# Minibinder recognition of a staphylococcal DinB family protein

The target was a DinB family protein from Staphylococcus: MMDLNEYEWVKQNRNILLEQCSILDENEFSKEFEFGFQSIKKSLIHIAGCYHAWLGSFVLEKTKTPLFTSEEIEELEIDDIKQYFLQADQYMEEILKRSSNELDNYIEKSPEWKQGNETIMKTMHQLLFHSVTHEYHHKGQIVTMLRMLGYTPNNTDVLFLDI

The starting design was a minibinder: NEEKKKRRKFIMAMFALRNALEEALGNSDDAEEALREGRRRIEEVARENNMEVEMEATYDEKSGWYAVKLRYRPAGERQ

Co-folded model of the target and the binder:
């Protein structure tokens, strides 16, 4: 079971990536590729959005509209995305303080933000794990985009964090 | 630039206000009052930023919760 200390490692990895993305100009940040979530900007927003949707909305019921619209996404920049991640972290950290018994109980809902409004039955534990693994999946895609733009990605291996 | 920075701050403020209203509606004994206050506050902030806002609040009977959607544009645009 992931704990707050392990999530701190996730945050440190992400901060290394976010700092590198901060040096990109607007064209590089928004450049679309033929894979993943198309751009570094959209990929970062999608990563944070997963935390907001599953943890903020589905688990914690703090919002029914956890995602930005396409029009809003076009206006956002790296500092706004950092703020979006900070709120995502608050959701994760609130859930990680709960007991193991609570984390293993099933939640059954039909979230409005999910296409088709299908009923989803998952535990908090499954959704925490999904959110973190989803982040690392898309981090790999962002690293590839950075290389295609001509940058050497910073080392974000957990084994090399200074914790 | 300064105008883009103001626009982004407005977007983030509207996102936060919408989320706060949805949370308040889920916890309120008087949803009509909560909606009225939330609409007033959102419209006030929009006006202070020379923006017009449309708010749609939809009650979901299955969840017992409100979803709040906002659509906004610069004041006086598009007749």
């Amino acid at each position: 079971m992931m704990d707050l200390n392990e999530y701190e490692w996730v945050k440190q990895n992400r901060n290394i990536l976010l700092e590198q993305c901060s040096i990109l100009d607007e064209n590089e940040f928004s450049k679309e590729f033929e894979f993943g979530f198309q751009s570094i900007k959209k990929s970062l927003i999608h990563i944070a959005g997963c935390y907001h949707a599953w943890l903020g909305s589905f688990v914690l019921e703090k919002t029914k509209t956890p995602l930005f619209t396409s029009e809003e996404i076009e206006e956002l920049e790296i500092d706004d995305i950092k703020q979006y991640f900070l709120q995502a972290d608050q959701y994760m950290e609130e859930i990680l303080k709960r007991s193991s018994n609570e984390l293993d109980n099933y939640i059954e809902k039909s979230p409005e933000w999910k296409q088709g409004n299908e009923t989803i039955m998952k535990t908090m534990h499954q959704l925490l794990f999904h959110s973190v693994t989803h982040e690392y999946h898309h981090k790999g895609q962002i690293v590839t985009m950075l290389r295609m733009l001509g940058y050497t990605p910073n080392n974000t291996d957990v084994l090399f964090l200074d914790i | 630039n300064e105008e883009k920075k103001k626009r982004r701050k407005f977007i983030m403020a509207m996102f936060a206000l919408r989320n706060a209203l949805e949370e308040a509606l889920g916890n309120s004994d008087d949803a009509e009052e909560a909606l009225r206050e939330g609409r007033r506050r959102i419209e006030e902030v929009a006006r202070e930023n020379n923006m017009e806002v449309e708010m749609e609040a939809t009650y979901d009977e299955k969840s017992g919760w409100y979803a709040v959607k906002l659509r906004y544009r610069p004041a006086g645009e598009r007749q």

All structures and outcomes described here are predictions from a structural model, plausible but never verified by measurement.

## The second strand and its surroundings

The K69R mutation replaced a lysine on the binder's second strand that had no stable contact with the target. The variant's predicted affinity rose above that of the starting design, making it the current lead. R69 rested against the target's T65 and formed a salt bridge with its E112, while other contacts appeared, including binder F15 with target H52. Arginine's longer reach and broad charged group probably helped it engage the target.

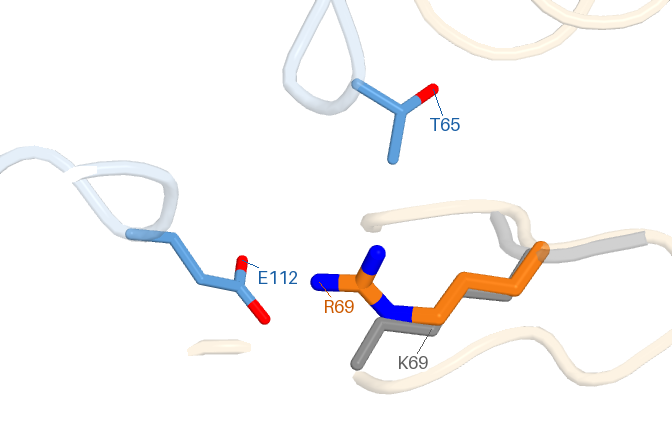
K69R near the target's T65 and E112, with the old side chain in gray, the new one in orange and target residues in blue. The close-ups each come from a single predicted structure, whose polar contacts are dashed; some don't hold up in repeat predictions, and the text doesn't count them.

The next variant paired E23V, in the binder's first helix, with K62R, in a binder loop. E23 had touched the target's own K62, whereas the binder's lysine had no steady partner. On this prediction, the pair would make binding weaker than in the current lead. V23 still touched target K62 and R62 reached target S110, but binder E22 no longer lay against target T63. Removing an acid beside a target lysine may have hurt, although neither mutation was tested alone.

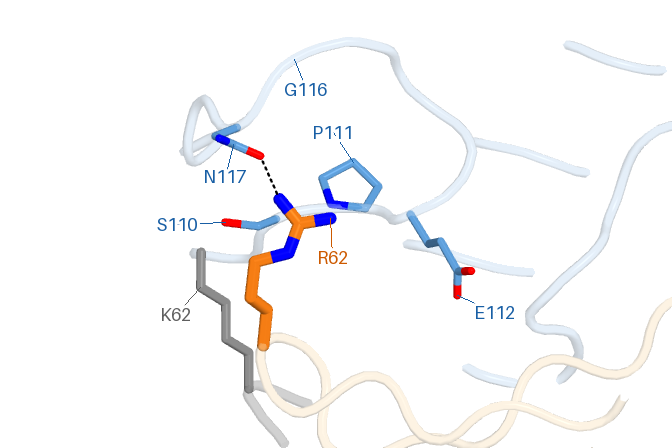
K62R in the binder, with the target's S110, P111, E112, G116 and N117.

A67N altered a second-strand alanine that sat against the target's K64. In the model, the A67N form performed worse than the current lead. The asparagine hydrogen-bonded to K64, but the backbone of target T65 lost its bond to binder R18, and T65 also lost its bond to the backbone of binder V68. The larger side chain may have held the target loop away from the strand.

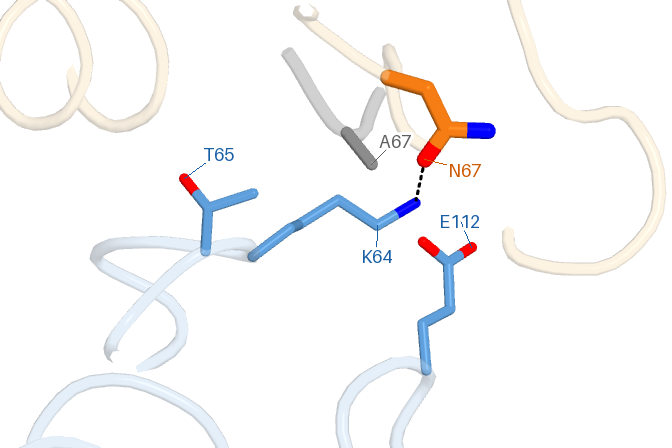
A67N with the target's K64, T65 and E112.

A67W put tryptophan in place of the same alanine beside target K64. This variant's computed affinity sank below that of the current lead. The ring touched both K64 and T65 of the target, yet the bond from binder V68's backbone to T65 disappeared again. Since a polar and an aromatic replacement shared this loss, small size was probably what suited position 67.

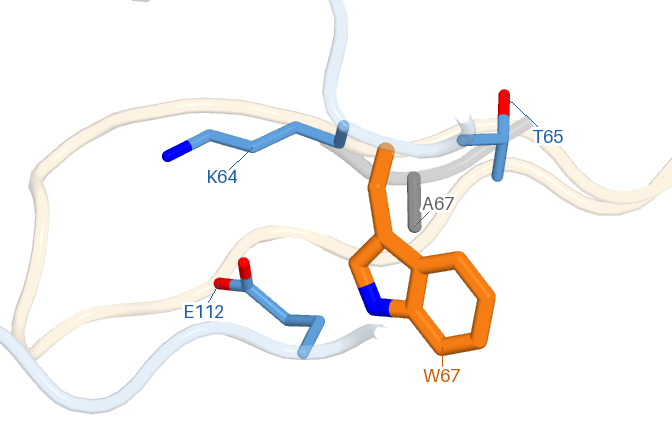
A67W with the target's K64, T65 and E112.

## The first helix along the target loop

R18E and E22Y were introduced together in the binder's first helix. R18 had hydrogen-bonded to the side chain and backbone of target T65, and E22 to target T63, T65 and the loop backbone at K64 and T65. The prediction was for much weaker binding than in the current lead. The model could not place the binder with confidence, so no new contacts could be read. Dismantling this polar network was the likely cause, though the variant could not apportion the blame.

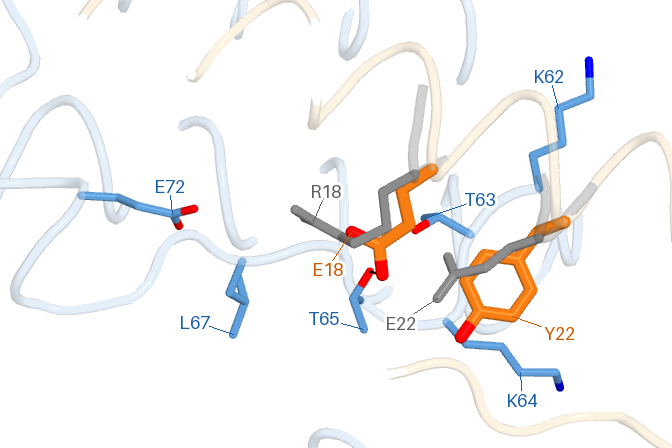
R18E and E22Y with the target's K62, T63, K64, T65, L67 and E72.

K9E and N19Q also lay in the first helix. K9 had no lasting target contact, while N19 had touched and hydrogen-bonded to target T63. Against the target, this form was predicted to outperform the current lead, and both mutations were carried forward. E9 stayed out of contact, and Q19 lay against T63 without the hydrogen bond. Several other contacts lapsed, including binder F15 with target H52. The contacts did not explain the gain, and neither mutation could be credited separately.

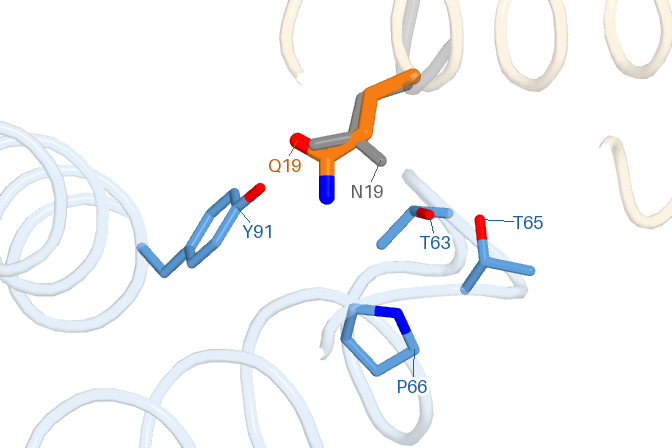
N19Q with the target's T63, T65, P66 and Y91.

## The hydrophobic patch and its polar border

F15I replaced a first-helix phenylalanine that nestled against the target's P66, F68 and Y84. The variant's predicted affinity fell far below that of the current lead. I15 touched target F68 and E72 but neither P66 nor Y84. The binder shifted, and its I11 and M12 both left F68. A short, branched side chain apparently could not span the patch as the flat ring had, which loosened its neighbors too.

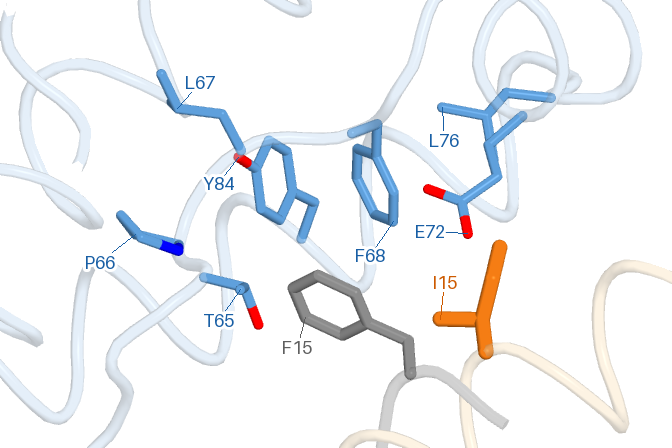
F15I with the target's T65, P66, L67, F68, E72, L76 and Y84.

One helical turn earlier, I11Y changed an isoleucine that met the target's F68, E72 and E75. On this prediction, I11Y would make binding far weaker. The tyrosine hydrogen-bonded to target E71 and still touched E72 and E75, but it missed F68. Binder R18 also stopped resting on target T65. An exposed polar bond was probably poor compensation for the lost hydrophobic contact.

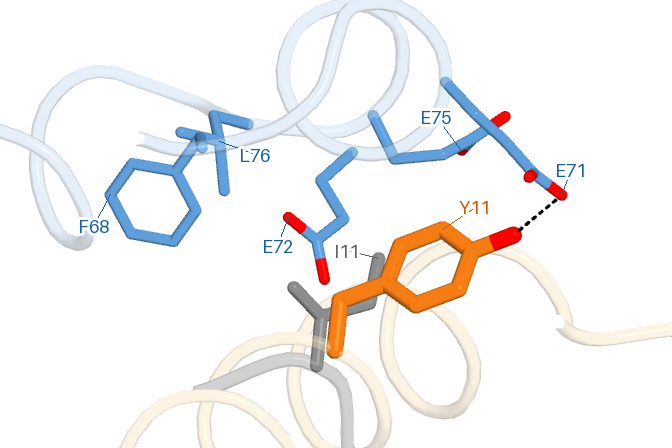
I11Y with the target's F68, E71, E72, E75 and L76.

R18E was then made alone, reversing the charge of the binder residue that hydrogen-bonded to target T65 and its backbone. The R18E form performed far worse than the current lead in the model, which found no reliable arrangement for the complex. This mutation was therefore damaging even without E22Y. Glutamate cannot donate hydrogen bonds as arginine does, and it may also have been repelled by the target's nearby E72.

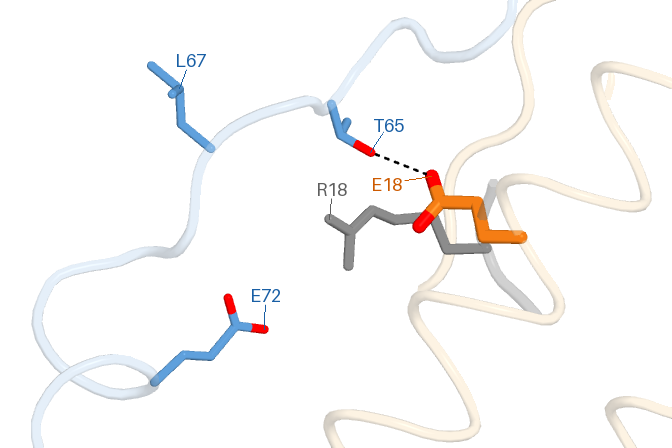
R18E with the target's T65, L67 and E72.

M12F was combined with S63Q. The binder's helical M12 had lain against target F68, D80 and Q83, and its loop residue S63 had hydrogen-bonded to target K64. The variant's expected affinity dropped far below that of the current lead. F12 kept F68 and Q83 but exchanged D80 for Y84, while Q63 left K64 to bond with the backbone of target S110. Binder I11 lost F68. The rigid ring may have crowded the patch, but the loop mutation could equally have contributed.

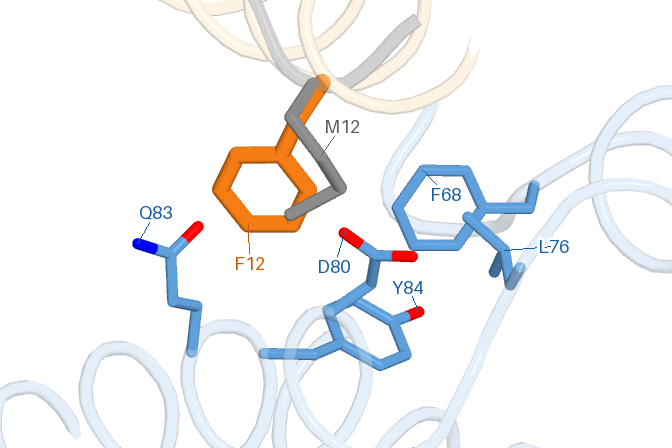
M12F with the target's F68, L76, D80, Q83 and Y84.

Q19D shortened and charged the binder's first-helix glutamine, which leaned on target T63. As modelled, Q19D would make binding much weaker. The aspartate hydrogen-bonded to T63 without nestling against it, and binder E22 regained a bond to the backbone of target T65. Added bonds were evidently not enough. Placing a second carboxylate near E22, partly shielded from water, may have been costly.

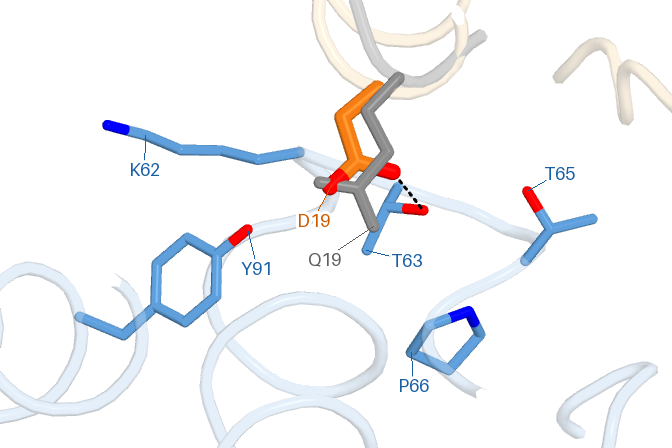
Q19D with the target's K62, T63, T65, P66 and Y91.

Q19Y placed an aromatic ring at the same site beside target T63. This form, too, was predicted to perform far worse than the current lead. Y19 touched the target's H52, T63 and P66 and hydrogen-bonded to H52 and the P66 backbone, while binder D60 lost its salt bridge with target K64. The richer local contacts did not account for the decline. Taken with Q19D, the result suggested a preference for a neutral side chain of modest size.

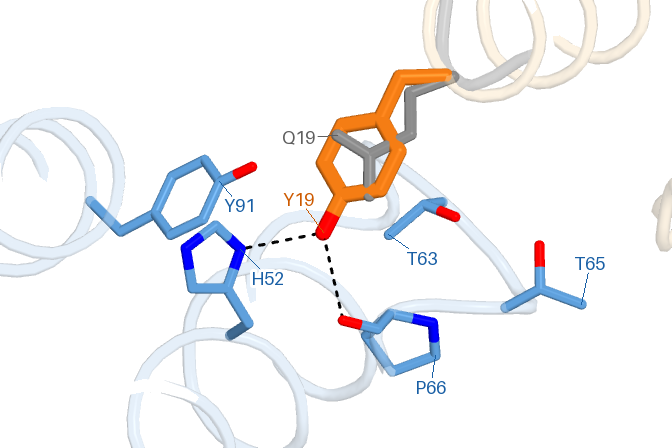
Q19Y with the target's H52, T63, T65, P66 and Y91.

I11L swapped the binder's isoleucine, in contact with target F68, E72 and E75, for its isomer. The variant's computed affinity sank far below that of the current lead. Leucine retained only E75, and binder R18 again ceased to rest on target T65. Like tyrosine, leucine failed to reach F68, suggesting that isoleucine's branch close to the backbone mattered more than hydrophobicity alone.

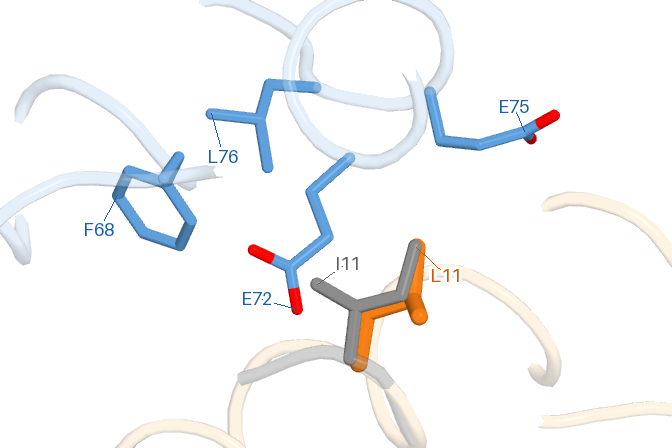
I11L with the target's F68, E72, E75 and L76.

## The helix facing target residues 61 to 65

G26K added a side chain to a glycine of the binder's first helix that had made no consistent target contact. On this prediction, G26K would make binding stronger, and the variant became the current lead. K26 formed a salt bridge with target E61 and hydrogen-bonded to its backbone. Binder F15 regained target H52, and binder R18 bonded to the backbone of target L67. Lysine probably extended the interface to an available acid, and it may also have steadied the helix, which glycine tends to destabilize.

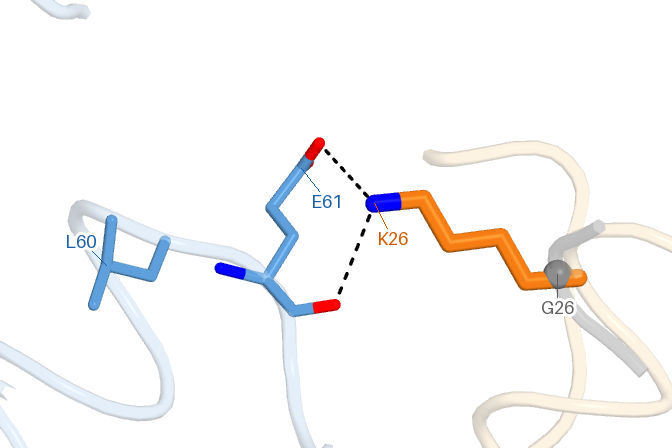
G26K with the target's L60 and E61.

E22L was paired with Y72K. The binder's helical E22 had hydrogen-bonded along target T63, K64 and T65, and its second-strand Y72 had touched and hydrogen-bonded to target E72. In the model, this form fared far worse than the current lead and had no dependable binding position. Leucine's side chain could supply none of glutamate's hydrogen bonds, a plausible cause, although the effect of losing the tyrosine could not be separated.

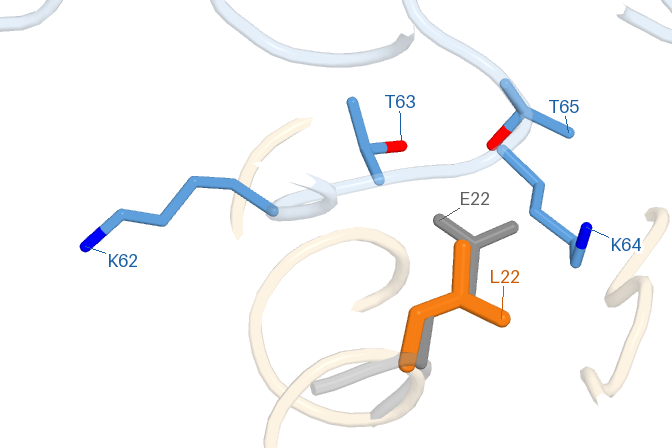
E22L, laid onto the earlier design's pose, with the target's K62, T63, K64 and T65.

E22Y alone replaced that binder glutamate, which bonded to target T63, T65 and the K64 backbone. The variant's predicted affinity fell far below that of the current lead. The ring lay along target E61, K62, T63 and K64 but formed no hydrogen bonds, and binder Q19 moved from target T63 to Y91. Broad surface contact apparently could not replace a carboxylate accepting bonds from the loop.

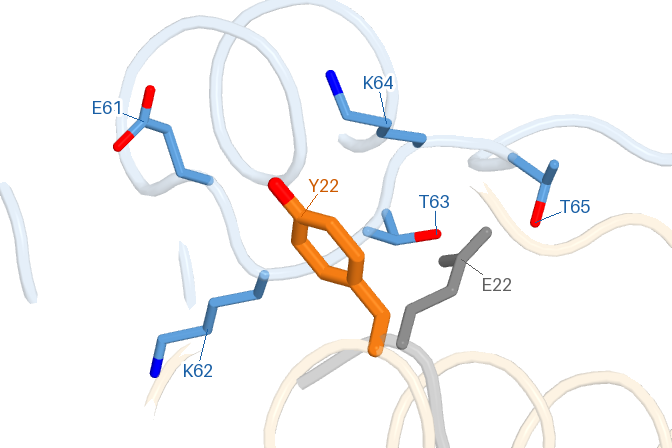
E22Y with the target's E61, K62, T63, K64 and T65.

E22D kept the charge facing target T63, K64 and T65 but removed a methylene group. On this prediction, E22D would make binding far weaker. The aspartate preserved the hydrogen bonds, yet binder Q19 lost its bonds to target T63 and the T65 backbone, and binder K26 lost its bond to the target's E61 backbone. The shorter acid may have reached its partners only by pulling its neighbors out of alignment.

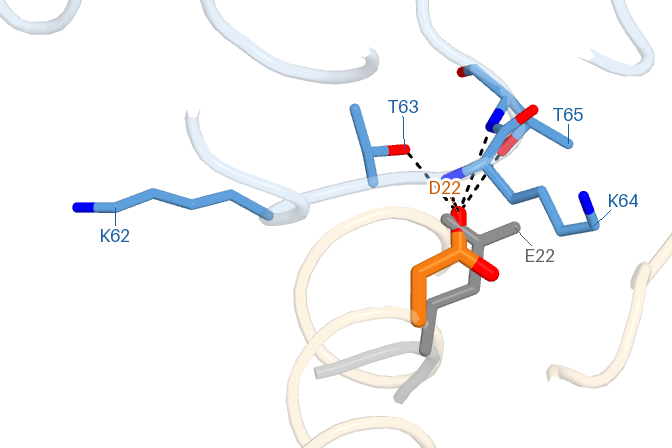
E22D with the target's K62, T63, K64 and T65.

## The assembled interface

The best design carried K69R, K9E, N19Q and G26K. Its interface was modelled with confidence, and it was predicted to bind far better than the starting design.

Its sequence was: NEEKKKRREFIMAMFALRQALEEALKNSDDAEEALREGRRRIEEVARENNMEVEMEATYDEKSGWYAVRLRYRPAGERQ

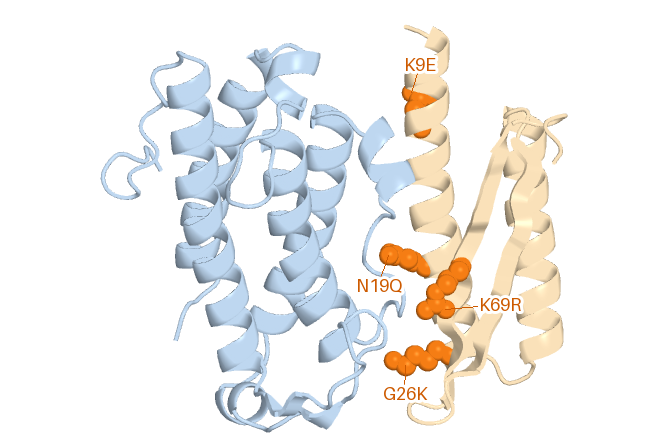
The whole final complex, with the target in pale blue, the binder in pale orange and side chains that differ from the start as orange spheres.

## What the target asks of a binder

The predictions favored a helix that combined a closely fitted hydrophobic face with polar groups directed at the target loop from E61 to F68. Around target F68, they favored an aromatic ring at binder position 15, also reaching P66 and Y84, and isoleucine at 11. Methionine at 12 completed this cluster, although it was changed only alongside another residue.

Along the loop, the model favored arginine at binder position 18 to bond with target T65, a neutral amide at 19 beside T63, and a full-length glutamate at 22. At the margins, it favored lysine at 26 for target E61 and arginine at 69 near target T65 and E112, with a small residue at 67. Salt bridges from binder K4 and R8 to target E26, E77 and D80 were present in both the starting and best designs but were never tested.

The predictions argued against reversing the charge at 18, placing an acid or a ring at 19, shortening or neutralizing 22, enlarging 67, and loosening contact with target F68. Even conservative substitutions at 11 and 22 were poorly tolerated, and a new hydrogen bond did not compensate when established contacts were displaced. The favorable single mutations instead gave partners to positions that had previously lacked them.